Side-chain replacements in a minibinder for a DarT domain-containing protein

The starting design is a helical minibinder of 78 residues, and modelling cannot say with confidence how it sits on its target, a DarT domain-containing protein from Pseudomonadota. Every structure and outcome here is computed, and none comes from a binding measurement.

Target sequence: MATTIQQYALERGIKNLLHFTRESNLNSILQRGLVTRDVLAKEGYSSFNDNVRADYTNAVCLSIGFPNYKMWHGIKQDNVGVDWVIVAVSPSALWTLNCAYCTANAALSSVASIPLMQRQSLSAFQEMYADIPGKERVKLGIADSFPTNPQAEVLMLQGVPKNYIFGVIASTAAQEDRLRGQYPNLKIFMKPGYFSYRSDWSYWKKGV

Starting design: SEEREREEEKFLQYLIKFFKVHHEDLNLKEIEGFLGKAMQALSDSLFEKLLKNVRKYPQYKEHKKKIEKHIKKAKAKK

Here is the predicted structure of the unmutated complex.
Amino acid sequence: MATTIQQYALERGIKNLLHFTRESNLNSILQRGLVTRDVLAKEGYSSFNDNVRADYTNAVCLSIGFPNYKMWHGIKQDNVGVDWVIVAVSPSALWTLNCAYCTANAALSSVASIPLMQRQSLSAFQEMYADIPGKERVKLGIADSFPTNPQAEVLMLQGVPKNYIFGVIASTAAQEDRLRGQYPNLKIFMKPGYFSYRSDWSYWKKGV
Amino acid sequence: SEEREREEEKFLQYLIKFFKVHHEDLNLKEIEGFLGKAMQALSDSLFEKLLKNVRKYPQYKEHKKKIEKHIKKAKAKK
């Protein structure tokens, strides 16, 4: 039985954390990391205890193993013509950075009502992988590393330093060629499937 | 490169399997979106292989005119 965040992440075979974003943001992200909206207030930024739970509305959201395609679908529809990329983050962020573990979209009231400290425990992390009635993991056939709910996410409460970024995922050959030209030292993976739906999407068409 | 070609072929096989498993759960807009994304990510030859597989399903046949029109429009934009 795992006794630490690190041990459990390794047992699950987690290889990456993912952040989808506009390609136009990539240069800034590679220079500054993934930063929260409160970057200018970073010197005065309070603790992520229960007293400041409402102040976490702009935390950096990461997905484990596969992007939150349900949330991304709506964003893509509102932003036609945008070139999207996925930033790949070291799984070590799960046990070395200040983060919270959410079993569904963090904005969902049933998730947001849980005190932040309770979402930072090993138990909260393990709950991301719990079976859901009618959506048992065996039935879904998803990878061991994927959270059960495709909208489950990790909140990086103080963002992600740039040294945790190990690569970028591109959706097309043309995008890959462009990124290699712009960032010759960047590790680039061309994986169109990450820009599509998770293989079990029909289980999640209605609700979360 | 060989890695890129391998990834495109893997994506084609994923899409074929995805449609086989889920075709009864897809409505017209979902089929159009599925094919549009595939067209952007696959070479023309691999996309035609996908179409050959998708065209045999009742969901495609039911909406054939609308789907083919959508594909034609999307090709013109490409």

Each variant is made from the best design so far, called the parent, and is compared with it. Replacements are always in the binder.

1. Problem: F18I exchanges an aromatic ring in helix 1 for a smaller, branched hydrocarbon. With the parent's placement uncertain, F18 has no assignable partners. How does the variant fare? Solution: It underperforms in silico and is set aside. Its placement is also uncertain, so contacts cannot explain the result, though the size or flatness of the ring may matter.

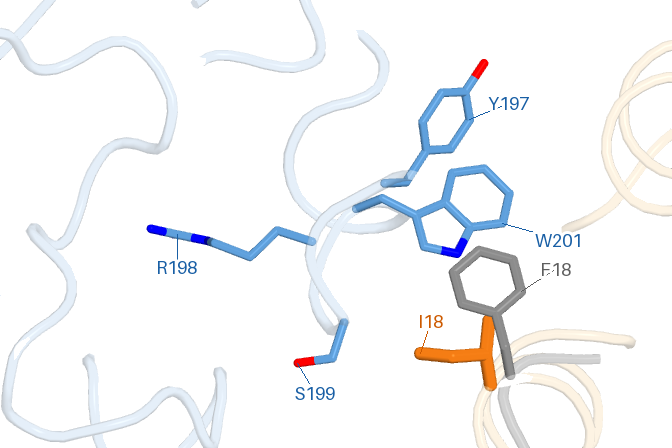
F18I is shown with the old side chain in gray, the new one in orange, and target residues Y197, R198, S199 and W201 in blue. Here and below, any dashes link polar atoms that lie close in one sampled model; the description keeps to bonds found in a majority of the models.

2. Problem: F18D puts a short, negatively charged side chain at the same position. What happens? Solution: Predicted binding is weaker, and the parent stays. No reliable binding geometry emerges. Since both a hydrocarbon and an acid fall short of phenylalanine, position 18 seems to prefer a large aromatic group.

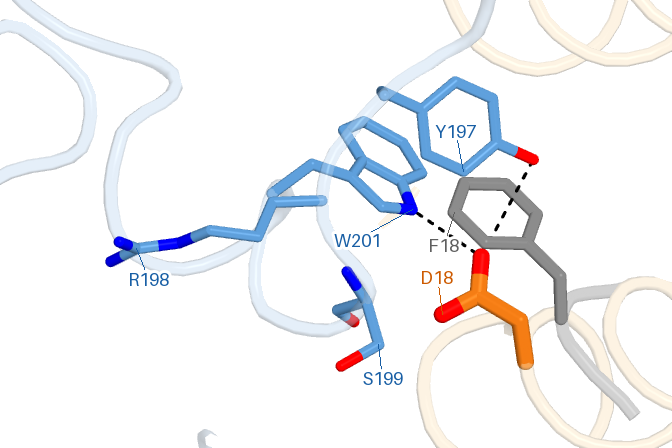
F18D appears with target residues Y197, R198, S199 and W201.

3. Problem: R4N and D25S turn two charged residues of helix 1, whose partners are undetermined, into small neutral ones. How does the pair compare with the parent? Solution: It underperforms in silico and is dropped. The variant has no dependable contacts to interpret, and either replacement could be responsible.

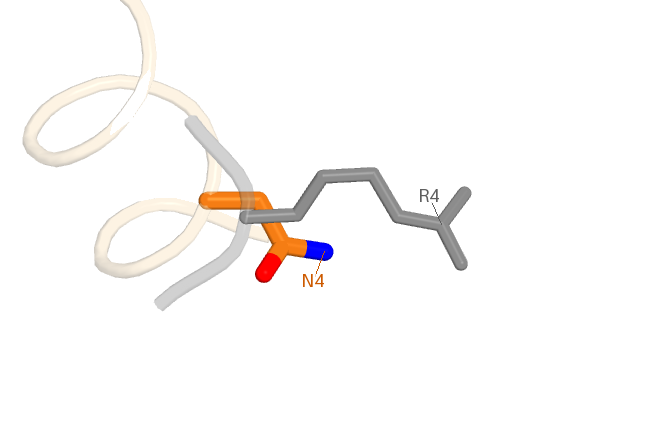
R4N is shown with the old binder laid onto the new pose, with no target residue near enough to draw.

4. Problem: R4T alone trades the long, positive arginine, still without assigned partners, for a short, branched alcohol. What is the effect? Solution: Predicted binding is weaker, so R4 remains. The placement is still unresolved. Arginine's reach or charge may be useful, and threonine is also generally less comfortable in a helix.

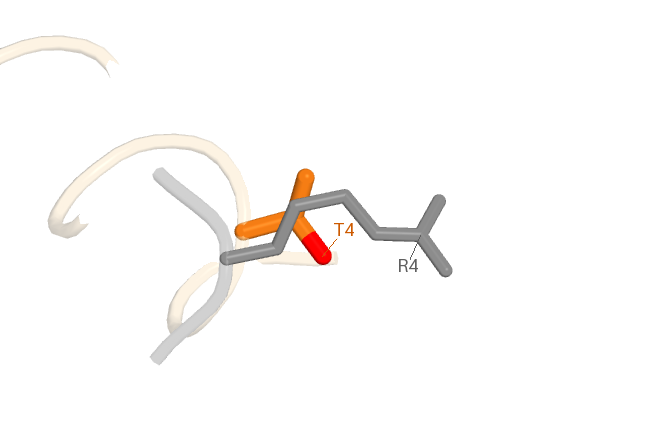
R4T is shown with the old binder superimposed on the new pose and no target residue within drawing range.

5. Problem: L26M gives a loop a more flexible hydrophobic side chain, while E62K reverses a charge in helix 4. Neither original residue has established contacts. What follows? Solution: Predicted binding is much stronger, and the variant becomes the parent with both replacements. The binder now has a well-defined placement, in which M26 rests against the target's W201 and K62 makes no persistent target contact. Pliable methionine plausibly fits the indole ring well, but K62 could help through overall charge or helix stability, so the credit cannot be divided.

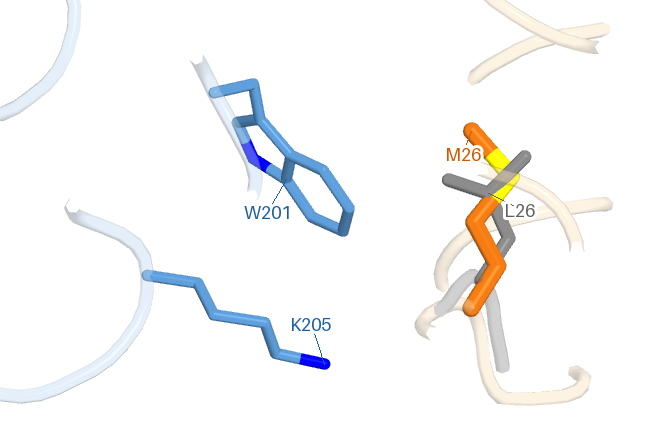
L26M is drawn with target residues W201 and K205.

6. Problem: M26W enlarges the loop residue lying against the target's W201. K37T removes a positive charge in helix 2 near the target's similarly charged K76. What is the net result? Solution: The variant underperforms by a wide margin in silico and is discarded. It can no longer be placed reliably. A rigid tryptophan may crowd the target's W201, or threonine may unsettle helix 2, outweighing any relief from repulsion.

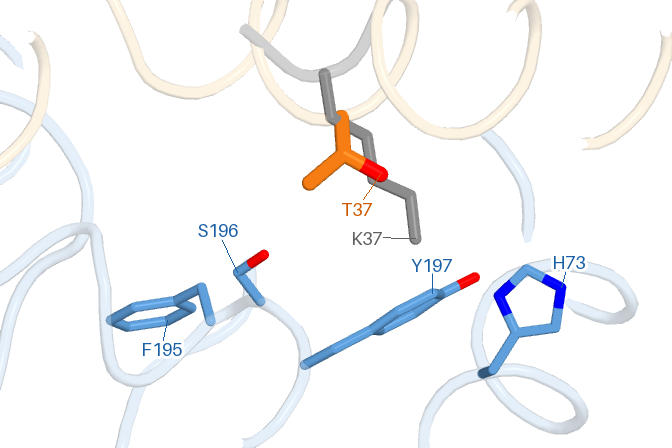
K37T is drawn with target residues H73, F195, S196 and Y197.

7. Problem: R4L and E30W make two charged positions hydrophobic. In the parent, R4 touches the target's A173 and M190 and forms salt bridges with its E176 and D177. E30, in helix 2, lies against the target's W201 and pairs with its K205. Does the exchange help? Solution: Predicted binding is much weaker, and the parent stands. The binder's position becomes uncertain. Neither new side chain can form a salt bridge, which is a likely cause, although their separate costs are unknown.

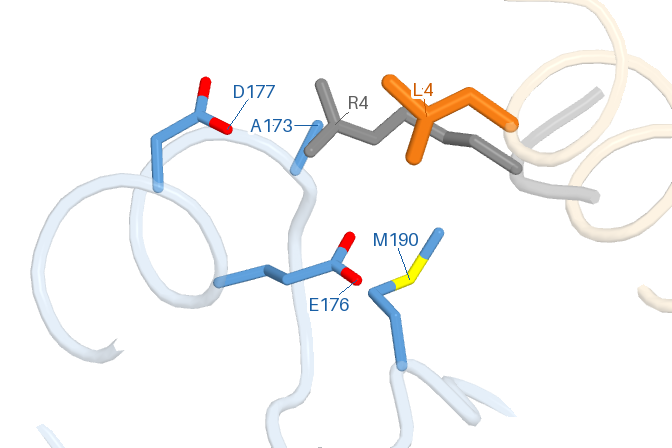
R4L is overlaid on the parent's pose beside target residues A173, E176, D177 and M190.

8. Problem: E30D shortens the acid that meets the target's W201 and K205 by one methylene group. Does that matter? Solution: The variant underperforms in silico, so E30 is kept. D30 still touches the tryptophan and pairs with the lysine, so the contacts alone do not explain the drop. Glutamate's extra length may allow the same interactions with less strain.

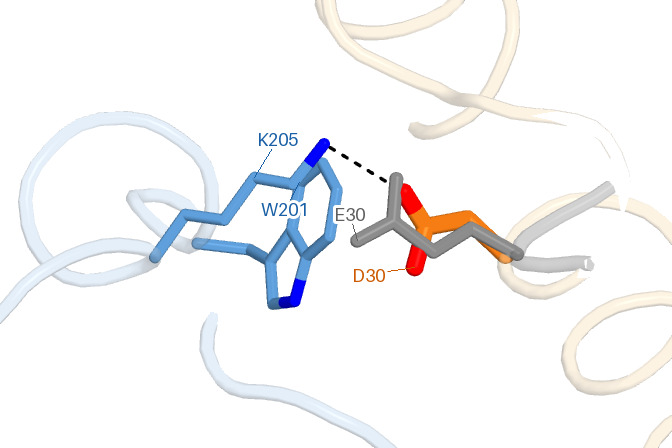
E30D appears with target residues W201 and K205.

9. Problem: K10D reverses a helix 1 charge that sits near the target's positive K191. D25Q neutralizes and lengthens a residue that touches the target's S202 and makes a backbone hydrogen bond to its K205. How does the variant do? Solution: It falls far behind the parent in predicted binding and is not kept. No trustworthy arrangement remains to inspect. An acid near the target's K191 looks attractive on paper, but it may disturb the binder's own charge balance, or glutamine may fit poorly at the end of helix 1.

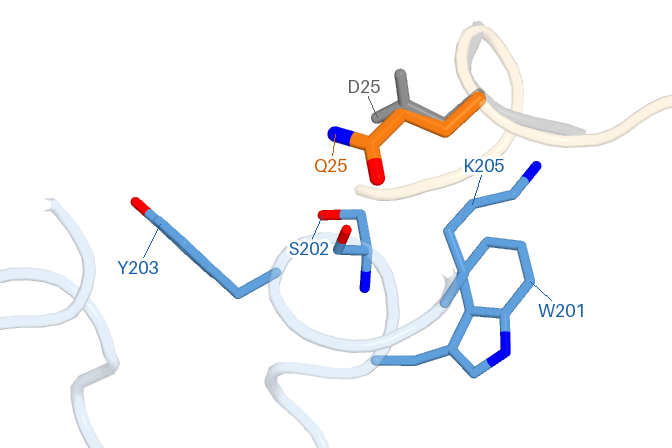
D25Q is laid onto the parent's pose with target residues W201, S202, Y203 and K205.

10. Problem: E7W replaces the helix 1 glutamate that forms a salt bridge with the target's K191. F18I replaces the ring that, in this parent, lies against the target's Y197 and W201. What results? Solution: The variant greatly underperforms in silico, and neither replacement is carried forward. Its docking is uncertain. F18I is unfavorable by itself in the starting design, so lost aromatic packing probably contributes, while the share of E7W is unknown.

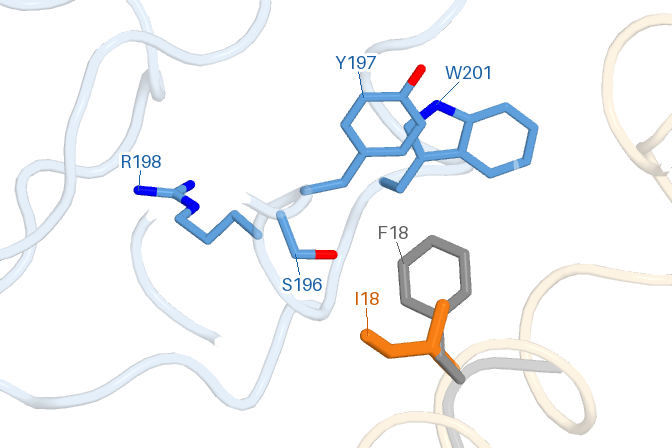
F18I is superimposed on the parent's pose with target residues S196, Y197, R198 and W201.

11. Problem: F34I replaces a helix 2 phenylalanine that has no lasting contact with the target. Which way does the prediction move? Solution: Predicted binding is stronger, and this variant becomes the parent. I34 packs against the target's Y197, the binder's A41 now meets the target's P192, and the binder's K10 no longer sits close to the target's K191. The smaller side chain may let helix 2 settle more snugly. The same chemical exchange thus has opposite effects at positions 18 and 34.

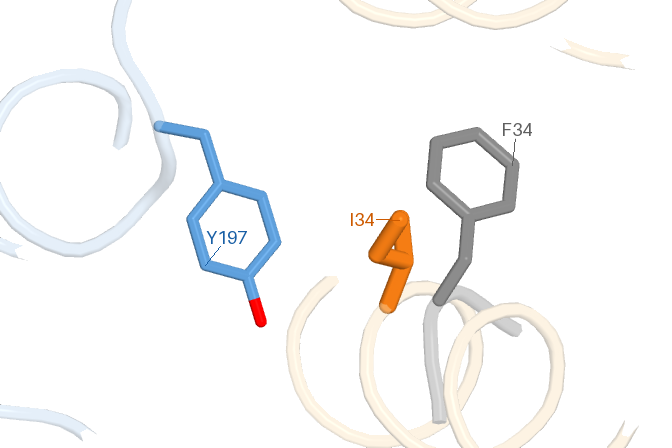
F34I is shown with target residue Y197.

12. Problem: R4M removes the charge that pairs with the target's E176 and D177, keeping a long side chain by its A173 and M190. H22N replaces a helix 1 histidine that nestles against the target's D200, W201 and S202 and hydrogen bonds to S202 and the backbone of S199. Can the substitutes do these jobs? Solution: Predicted binding is much weaker, and the parent is retained. The variant lacks a dependable placement. Methionine cannot form salt bridges, and asparagine probably cannot reproduce the ring's packing and bonding geometry. Either loss could dominate.

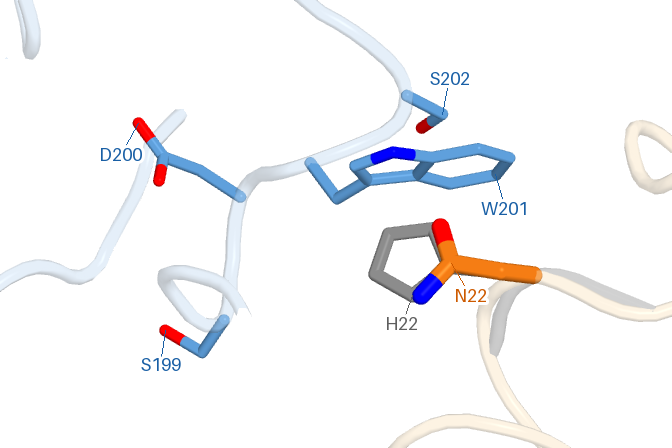
H22N is overlaid on the parent's pose with target residues S199, D200, W201 and S202.

13. Problem: K37H exchanges the lysine near the target's K76 for a mostly neutral ring. How does it compare? Solution: The variant outperforms the parent in silico and takes its place. H37 hydrogen bonds to the target's S171 and rests on its P192 and F195, while the binder's D25 gains contact with the target's W201. Histidine likely eases repulsion while adding a useful fit. K37T also removes the charge, but its pairing with M26W prevents a direct comparison.

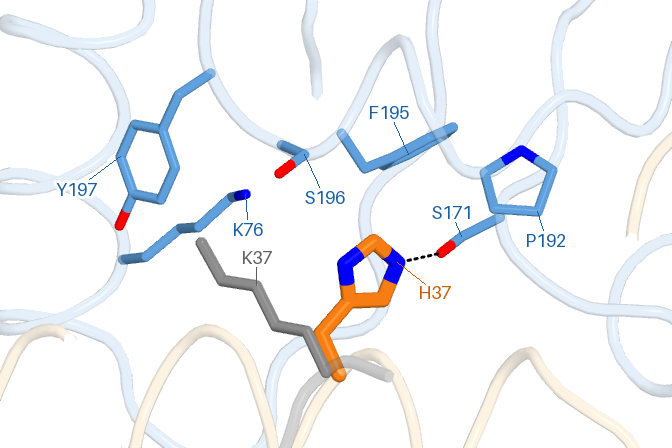
K37H is drawn with target residues K76, S171, P192, F195, S196 and Y197.

14. Problem: E7Y puts an aromatic ring bearing a hydroxyl in place of the glutamate paired with the target's K191. What is the outcome? Solution: Predicted binding is essentially unchanged, and the parent stays. Y7 hydrogen bonds to the target's E176 and lies against its E176, M190 and P192. However, the salt bridge is gone, and the binder's R4, F11 and Y14 lose their packing with the target's M190, S196 and S199, respectively. Gains and losses appear to cancel.

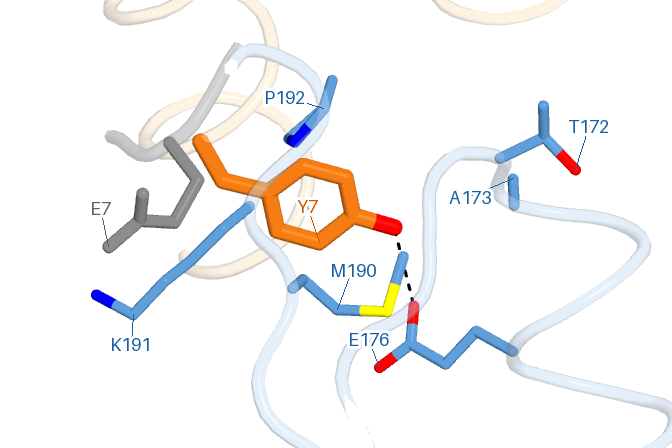
E7Y appears with target residues T172, A173, E176, M190, K191 and P192.

15. Problem: F11D places a small acid where a helix 1 phenylalanine covers the target's P192, G193 and S196. What does this do? Solution: The variant underperforms heavily in silico and is rejected. Its position on the target becomes indeterminate. Proline and glycine offer a surface suited to a flat, nonpolar ring, and aspartate probably both loses that packing and resists being shielded from water.

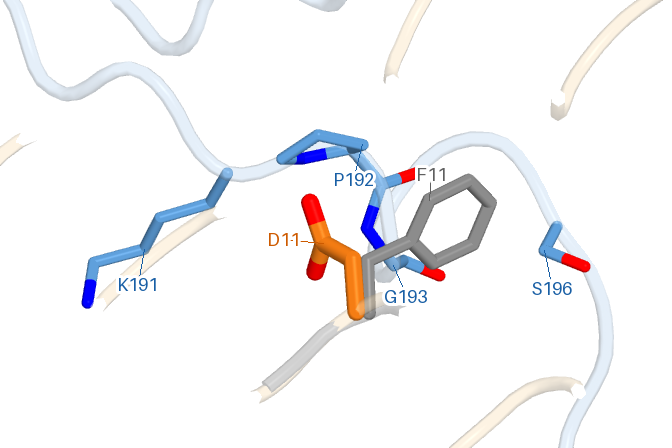
F11D is laid onto the parent's pose with target residues K191, P192, G193 and S196.

The best design overall is variant 13, which carries L26M, F34I, K37H and E62K. Its predicted binding is much stronger than that of the starting design, and its interface is modelled with confidence.

Final design: SEEREREEEKFLQYLIKFFKVHHEDMNLKEIEGILGHAMQALSDSLFEKLLKNVRKYPQYKKHKKKIEKHIKKAKAKK

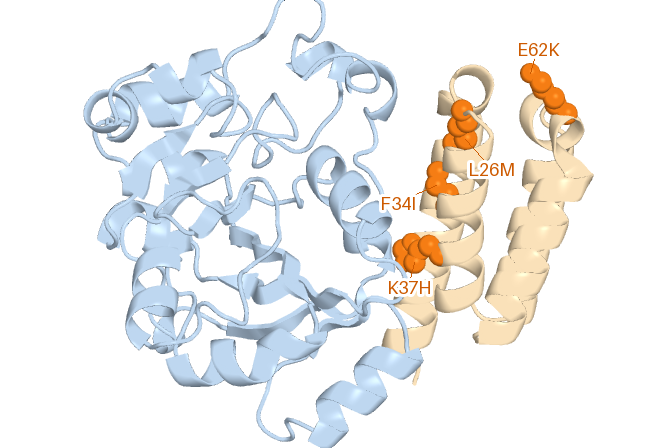
The whole final complex shows the target in pale blue, the binder in pale orange, and the side chains that differ from the start as orange spheres.

The predictions favor a binder whose first two helices and connecting loop cover the target's stretch from M190 to K205, with a largely nonpolar center. On helix 1, that means an aromatic F11 over the target's P192 and G193, and an aromatic F18 against its Y197 and W201. Flexible M26 also meets the target's W201, though its benefit is seen only together with E62K. Helix 2 does better with compact I34 against the target's Y197 and with H37, which both packs and hydrogen bonds, by its S171, P192 and F195. The binder's small A41 also touches that proline.

Polar residues complete the modelled interface. Long, positive R4 reaches the target's E176 and D177, and position 30 prefers glutamate to aspartate beside its W201 and K205. The binder's Y14, H22 and D25 hydrogen bond along the target's Y197 to K205 segment, although none is tested alone. Position 7 accepts either glutamate or tyrosine. The predictions argue against replacing the rings at 11 and 18 with smaller or acidic groups, shortening the charged side chains at 4 and 30, and leaving a lysine at 37 beside the target's K76. On the less certain evidence of paired replacements, they also discourage tryptophan at 26 or 30 and giving up H22 or D25.